# Reshaping a minibinder against a DUF4440 protein

The starting design is an 88-residue minibinder against a DUF4440 domain-containing protein from *Paraurantiacibacter namhicola*.

Target: MSGKWLAATLALAPMALTATPAAAQDAAATENTADADAATAPIREAFFARMKEGRTGEALEALFVKAGQSLIKPVALSDLERQFDNAITLYGPLRECHVYQQESAATLLASYRYLCQHDRMITRWHLTFIRLPNGWQGGYIKFDDKFSDVLGKN

Starting binder: MKRREFSTLDELRAFLERLRRSRHELASLLARLILADLDEWFGPSESSHFNTQFMFARDPAAGADDSIAILLARQGDRYSVSYDDPDD

Predicted starting complex, target first:
Amino acid sequence: MSGKWLAATLALAPMALTATPAAAQDAAATENTADADAATAPIREAFFARMKEGRTGEALEALFVKAGQSLIKPVALSDLERQFDNAITLYGPLRECHVYQQESAATLLASYRYLCQHDRMITRWHLTFIRLPNGWQGGYIKFDDKFSDVLGKN
Amino acid sequence: MKRREFSTLDELRAFLERLRRSRHELASLLARLILADLDEWFGPSESSHFNTQFMFARDPAAGADDSIAILLARQGDRYSVSYDDPDD
């Protein structure tokens, strides 16, 4: 009978509670990222799948059209589509894309960075999503050919 | 959308600073967000030939016609901005 109560009491010791806040914060941050990843994954997957097929207009619709209504003006979509088409012309079709970094903040922002292989280049893609009361939506997109910066080169 | 072209990053930055000072809250917000990491995306790079950044903002209850968008592009030594003029 000796030791059962002492072991249970020692498991609740204040020193364990002091060390636990950092681990609890890490677990909460990990759970928030997993929730954002799950909510944005269908959108991100549709975007890159359509980009790989050369369907750049439909890829942009995956980001910026929700429930049949566009989040941005048609001219803005067209201008952005032209930039994607220019990249494909310059470097060839998009082949493979791999996420190399993902972040979230307070379950309100989620950011995903990709390296994408083309025939003649590696491109960087940065997709950012925001959570509004009616759900997650695309917020902004960046892409370029500065792939060497990923390896910590200044 | 309106379009402007610039020969240097400093000229592009000066244009964005003007948009940041706009009385239009959404345009000012977008310009501020773009300026915060402008040097990271468009700063000196020996191997970079192409950069694009797109951002937009709108009231969630509003239609697309009330949105503000900014599209930045660099090809070589040329910079361009396609943007919704907040004074229109």
């Amino acid at each position: 009978m000796s030791g059962k109560w002492l072991a249970a009491t020692l498991a609740l010791a204040p020193m364990a509670l002091t060390a636990t806040p950092a681990a609890a914060q890490d677990a909460a941050a990990t759970e928030n990222t997993a929730d954002a990843d799950a909510a944005t994954a269908p959108i991100r997957e549709a975007f890159f799948a359509r980009m790989k097929e050369g369907r750049t207009g439909e890829a942009l619709e995956a980001l910026f059209v929700k429930a049949g209504q566009s989040l941005i003006k048609p001219v803005a979509l067209s201008d952005l589509e032209r930039q994607f088409d220019n990249a494909i012309t310059l470097y060839g079709p998009l082949r493979e894309c791999h996420v190399y970094q993902q972040e979230s903040a307070a379950t309100l922002l989620a950011s995903y960075r990709y390296l994408c292989q083309h025939d003649r280049m590696i491109t960087r893609w940065h997709l950012t999503f925001i959570r509004l009361p009616n759900g997650w939506q695309g917020g902004y997109i960046k892409f370029d050919d500065k792939f060497s910066d990923v390896l910590g080169k200044n | 959308m309106k379009r402007r072209e610039f020969s240097t990053l400093d000229e592009l930055r000066a244009f964005l600073e003007r948009l940041r000072r706009s009385r239009h809250e959404l345009a000012s917000l977008l310009a501020r967000l773009i300026l915060a990491d402008l040097d990271e995306w468009f700063g000196p790079s020996e191997s970079s030939h192409f950069n694009t950044q797109f951002m937009f903002a709108r009231d969630p209850a509003a239609g697309a016609d009330d949105s503000i968008a900014i599209l930045l592009a660099r090809q070589g030594d040329r910079y361009s901005v396609s943007y919704d003029d907040p004074d229109d």

The binder's second strand pairs with the target backbone at Ile141, Phe143 and Asp145, laying side chains against the neighboring helices. Its second helix lies beside target Lys142 and Lys146. All structures and binding effects here are computed, not measured, and may be mistaken.

Every swap is in the binder, and each variant is built on and compared with the best design so far, the template.

## 1. Phenylalanine 54 to tyrosine

Binder Phe54 rests among target Phe64, Ile72, Ala76, Leu80 and Ile141. Once tyrosine is introduced, the predicted interaction weakens. The ring keeps the same neighbors, so the likely cost is a hydroxyl in greasy surroundings.

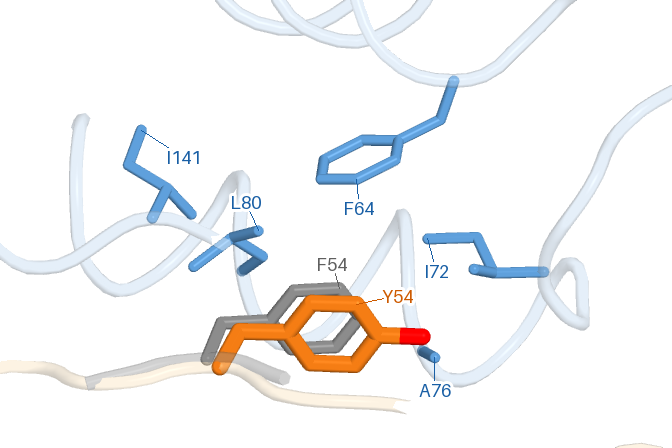
Phenylalanine 54 to tyrosine among target Phe64, Ile72, Ala76, Leu80 and Ile141, with the old side chain gray, the new orange and target residues blue. Each close-up shows one of several predicted models, with close polar atoms joined by dashes; the text goes by what most predictions agree on, which may be fewer bonds.

## 2. Tryptophan 41 to tyrosine, aspartate 65 to glutamate

Binder Trp41 lies against target Arg124, His126 and Lys142 through Asp144, while Asp65 grazes target Lys73. In this variant, predicted recognition improves, and it becomes the template. Tyr41 gives up Arg124 and His126 but hydrogen-bonds to target Asp144 and the Phe143 backbone. Glu65 remains peripheral. A ring with a polar tip plausibly suits this charged patch, though neither swap is tested alone.

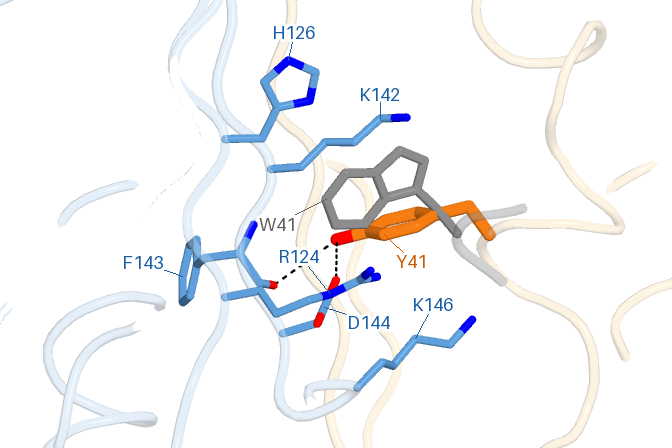
Tryptophan 41 to tyrosine beside target Arg124, His126, Lys142, Phe143 and Asp144.

## 3. Glutamate 40 to leucine, leucine 71 to proline

Binder Glu40 forms a salt bridge with target Lys153, and binder Leu71, on the third strand, touches target Asp79, Leu80 and Gln83. Adding these swaps should make binding much weaker. No reliable bound arrangement emerges. Losing the charge, distorting the strand with proline, or both could be responsible.

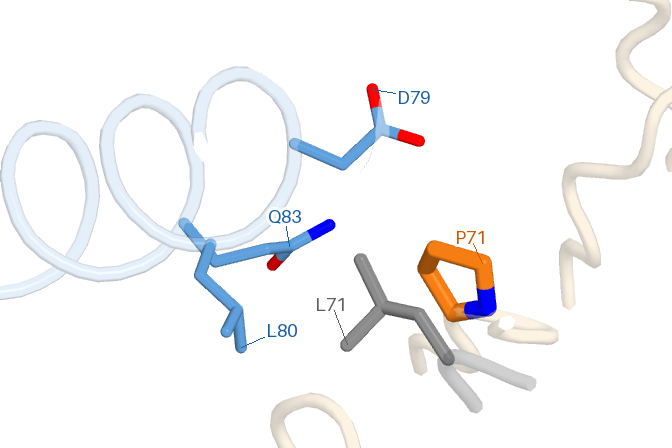
Leucine 71 to proline near target Asp79, Leu80 and Gln83.

## 4. Glutamate 65 to alanine

Binder Glu65 only brushes target Lys73 and Pro74. The alanine variant should bind about as well as the template, which stays. Ala65 still grazes Lys73, suggesting that this loop side chain contributes little and that Tyr41 drove the earlier gain.

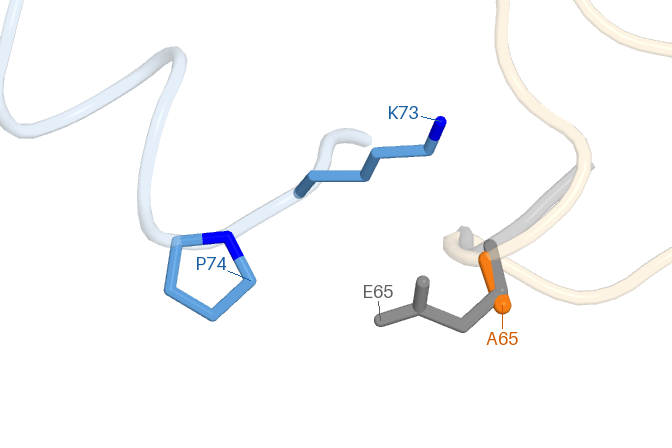
Glutamate 65 to alanine near target Lys73 and Pro74.

## 5. Phenylalanine 50 to glutamate

Binder Phe50 contacts target Ala87 and Phe143, with its backbone bonded to Asp145. Once glutamate is introduced, the modelled interaction weakens. The backbone bonds survive, but the side chain shifts to target Leu90 and Tyr91. A charge probably sits poorly on this largely nonpolar surface.

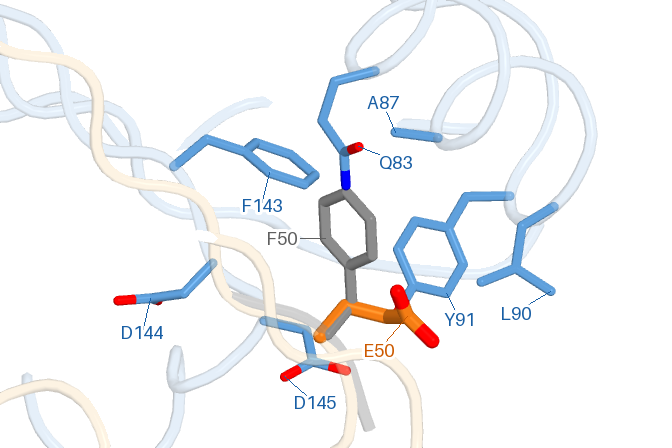
Phenylalanine 50 to glutamate near target Ala87, Leu90, Tyr91 and Phe143.

## 6. Phenylalanine 50 to glutamine, asparagine 51 to alanine

Binder Phe50 again starts against target Ala87 and Phe143, and Asn51 against Asp144. In this variant, predicted recognition roughly equals that of the template, which is kept. Gln50 also moves to Leu90 and Tyr91, Ala51 makes only glancing contact, and binder Tyr41 switches its hydrogen bonds to target Arg113 and His126. Glutamate's charge may therefore matter more than losing the ring, although the second swap clouds the comparison.

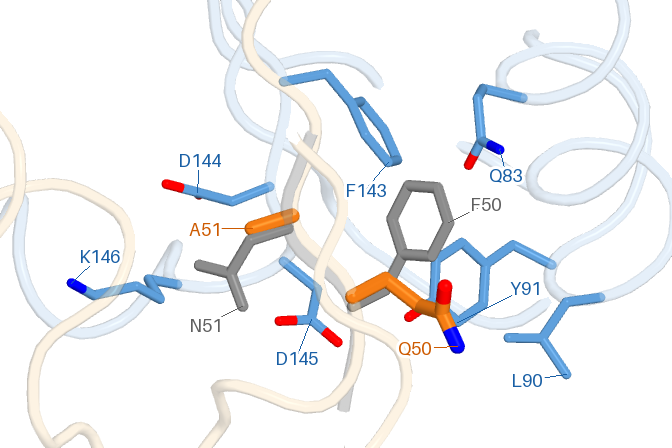
Phenylalanine 50 to glutamine and asparagine 51 to alanine near target Leu90, Tyr91, Phe143 and Asp144.

## 7. Leucine 71 to proline

Binder Leu71 covers target Asp79, Leu80 and Gln83. Adding proline alone should make binding far weaker. Pro71 scarcely reaches the target helix, and the salt bridge from binder Asp84 to target Lys73 disappears. Proline lacks both leucine's reach and a backbone NH, so it probably disrupts packing and strand together. This swap could by itself account for variant 3.

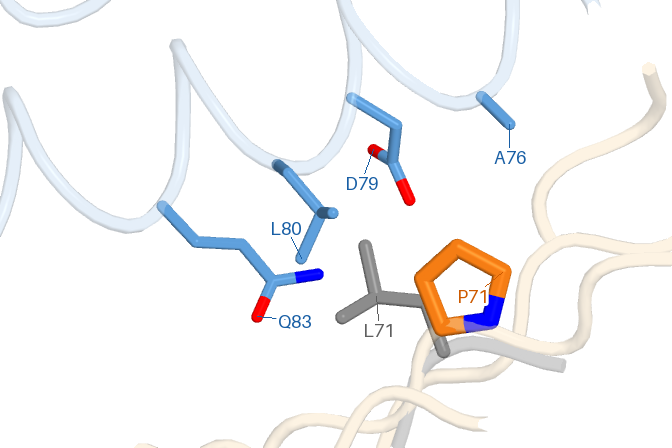
Leucine 71 to proline beside target Ala76, Asp79, Leu80 and Gln83.

## 8. Arginine 3 to glutamate

Binder Arg3 has no stable partner in the template, though it lay near target Arg82 in the starting design. The glutamate variant should bind more tightly, and becomes the template. Binder Phe50 gains contact with target Tyr91, Asp144 and Asp145, but Glu3 itself approaches the like-charged Asp79. Relief of repulsion from Arg82 is possible, yet the contacts give no clear explanation.

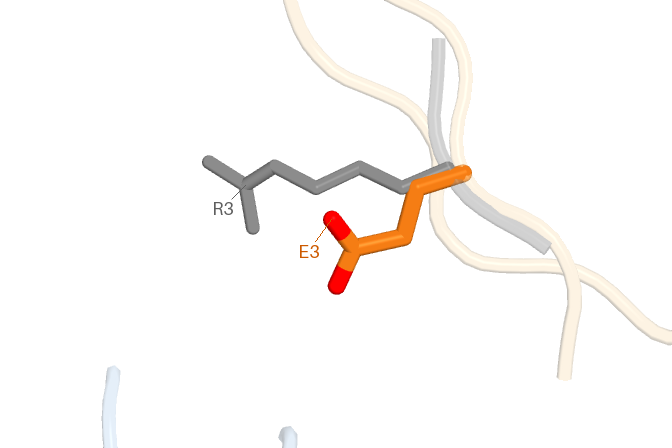
Arginine 3 to glutamate, with no target residue close enough to draw.

## 9. Serine 48 to glycine, methionine 55 to glutamine

Binder Ser48 hydrogen-bonds to target Asp145 and touches Lys146, while Met55 lies on target Tyr140. Once both swaps are introduced, the predicted interaction weakens. Gly48 loses the hydrogen bond, and Gln55 still meets Tyr140. Either a looser loop or a more polar partner for that ring could be the cause.

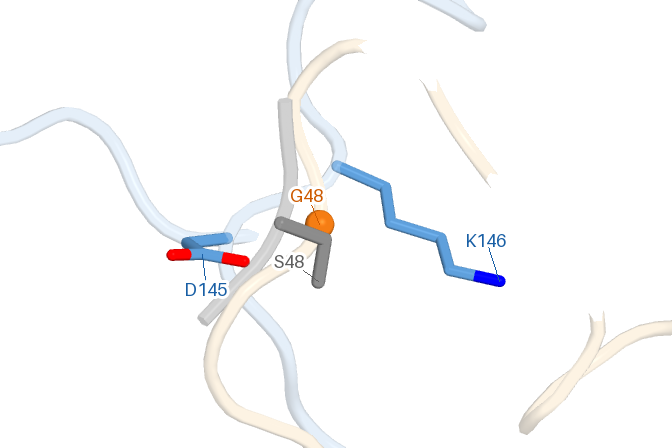
Serine 48 to glycine beside target Asp145 and Lys146.

## 10. Serine 47 to isoleucine, arginine 58 to lysine

Binder Ser47 skims target Asp145 and Ser148. Binder Arg58 touches target Leu71 and hydrogen-bonds to its backbone. In this variant, computed recognition is far poorer. Ile47 reaches target Phe147, but Lys58 drops the backbone bond and binder Tyr41 loses its bonds to target Phe143 and Asp144. These losses may outweigh the new packing, though the two swaps cannot be separated.

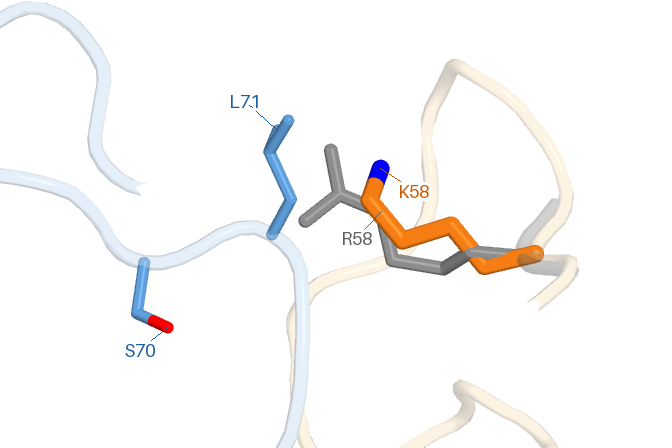
Arginine 58 to lysine beside target Ser70 and Leu71.

## 11. Serine 67 to phenylalanine

Binder Ser67 sits lightly against the target loop of Leu71, Ile72 and Lys73. Adding phenylalanine should make binding much weaker. The ring presses on all three, while binder Ala64 loses contact with Ile72. The extra bulk probably crowds two loops that already fit.

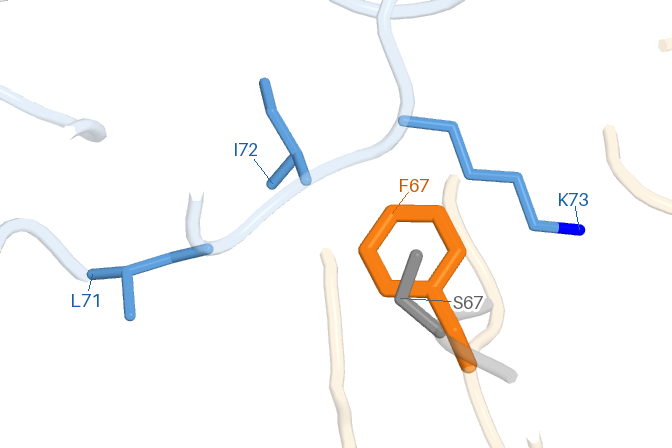
Serine 67 to phenylalanine against target Leu71, Ile72 and Lys73.

## 12. Phenylalanine 50 to glutamate, phenylalanine 56 to alanine

Binder Phe50 now spans target Ala87, Tyr91, Thr123 and Phe143 through Asp145. Phe56 nestles against target Phe64, Leu71, Ile72 and Gly139. This variant should bind far less tightly than the template. Glu50 holds no lasting contact, and Ala56 hardly reaches its neighbors. Glutamate alone cost less on an earlier template, so vacating the Phe56 site probably adds to the damage.

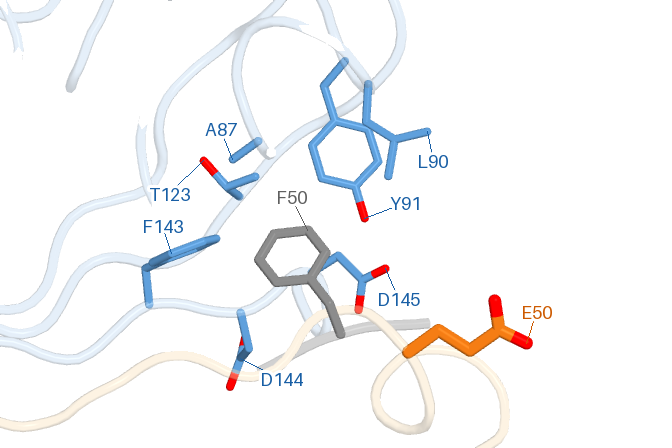
Phenylalanine 50 to glutamate near target Ala87, Tyr91, Phe143 and Asp145.

## 13. Tyrosine 41 to aspartate, glutamine 75 to asparagine

Binder Tyr41 lies on target Lys142 and bonds to Phe143 and Asp144, while Gln75 grazes target Gln83 and Asn86. Once these swaps are introduced, the modelled interaction weakens. Asp41 forms a salt bridge with Lys142 but loses both of those hydrogen bonds, and Asn75 stays marginal. The ion pair seems a poor trade for the tyrosine, though this swap is not isolated.

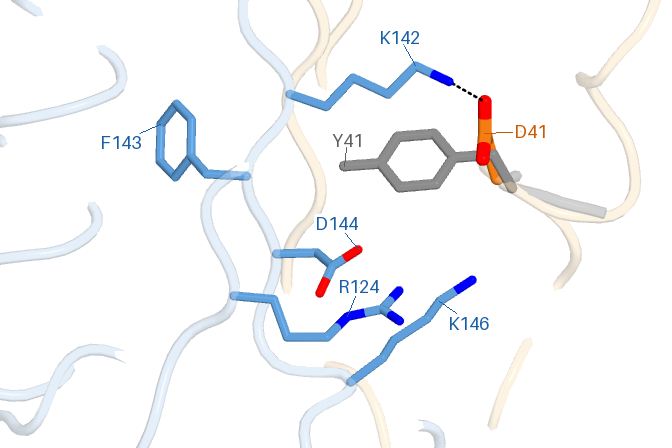
Tyrosine 41 to aspartate beside target Lys142, Phe143 and Asp144.

## 14. Serine 48 to threonine, methionine 55 to serine

Binder Ser48 bonds to target Asp145, and Met55 covers target Tyr140. In this variant, predicted recognition is much poorer. Thr48 fails to keep the bond despite its hydroxyl, and Ser55 offers Tyr140 a smaller, more polar surface. As in variant 9, both positions change together, so either could be responsible.

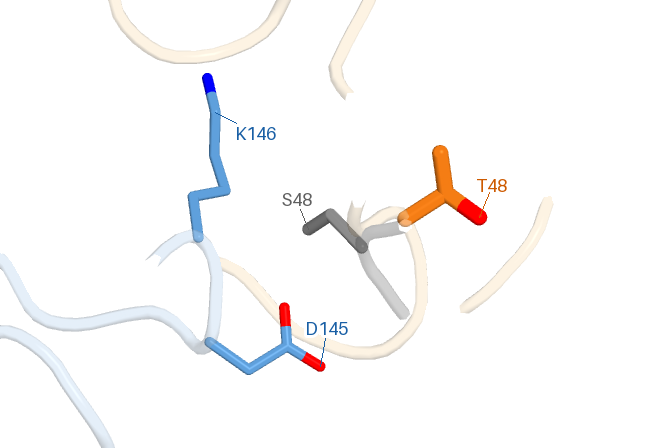
Serine 48 to threonine beside target Asp145 and Lys146.

## 15. Alanine 36 to arginine, threonine 52 to leucine

Binder Ala36 has no regular target contact, while Thr52 touches target Gln83 and Phe143. Adding these swaps should make binding tighter, and the variant becomes the template. Leu52 keeps those contacts and the strand pairing, and also reaches target Leu80. Arg36 finds no steady partner. Fuller hydrophobic packing is the likelier explanation, although an indirect effect of arginine remains possible.

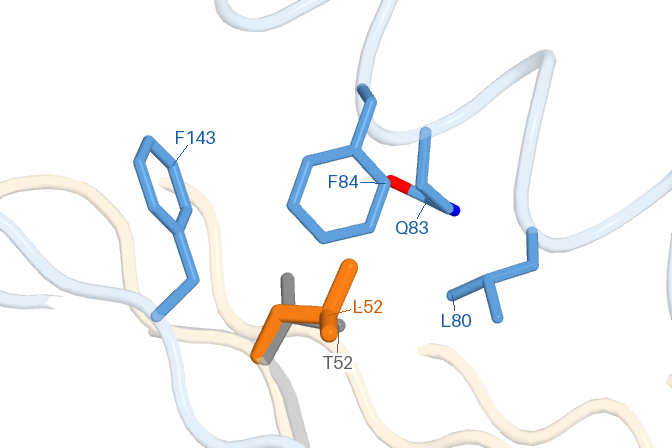
Threonine 52 to leucine among target Leu80, Gln83, Phe84 and Phe143.

## 16. Phenylalanine 54 to tyrosine

Binder Phe54, now two residues from Leu52, contacts target Phe64, Ile72, Ala76 and Leu80. The tyrosine variant should bind far less tightly than the template. Tyr54 adds packing against target Ile141, but binder Tyr41 and Arg58 each lose a hydrogen bond. Again the hydroxyl appears ill suited to this nonpolar site.

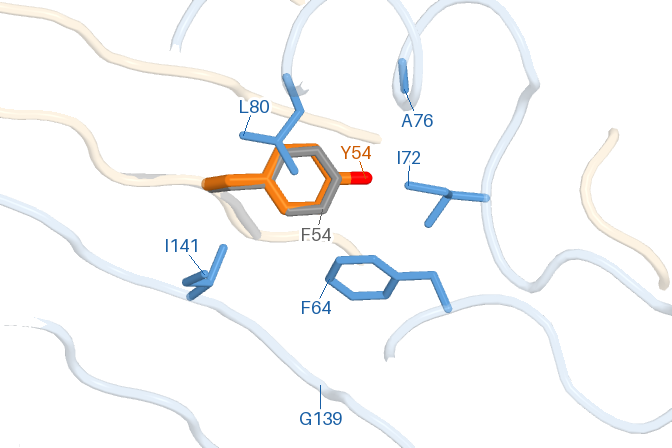
Phenylalanine 54 to tyrosine among target Phe64, Ile72, Ala76, Leu80 and Ile141.

## What this target wants

The best design is variant 15, which carries Glu3, Arg36, Tyr41, Leu52 and Glu65. It is predicted to bind far better than the starting design, with a confidently modelled interface in which binder Glu3 forms a salt bridge with target Arg82.

Final binder: MKEREFSTLDELRAFLERLRRSRHELASLLARLILRDLDEYFGPSESSHFNLQFMFARDPAAGAEDSIAILLARQGDRYSVSYDDPDD

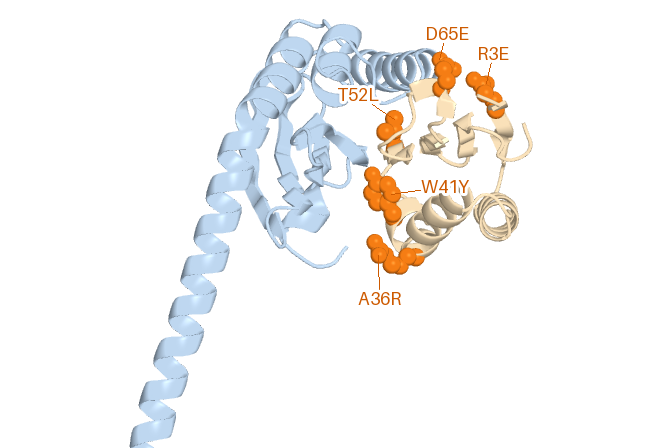
The final complex, with the target pale blue, the binder pale orange and side chains that differ from the start as orange spheres.

The predictions favor a binder strand paired with target residues 141 to 145 and presenting hydrophobic side chains: leucine at 52 and phenylalanine at 54 and 56, facing target Phe64, Ile72, Leu80 and Phe143. Binder Leu71 extends that surface, and position 50 does best uncharged.

Around this core they favor tyrosine at binder position 41, bonded to target Phe143 and Asp144, and glutamate at 3. Binder Ser48, Met55 and Arg58 look worth keeping, though they were changed only in paired swaps, while position 65 appears tolerant. They disfavor a hydroxyl on ring 54, an acid at 50, proline at 71, a bulky ring at 67 and, probably, a small residue at 56.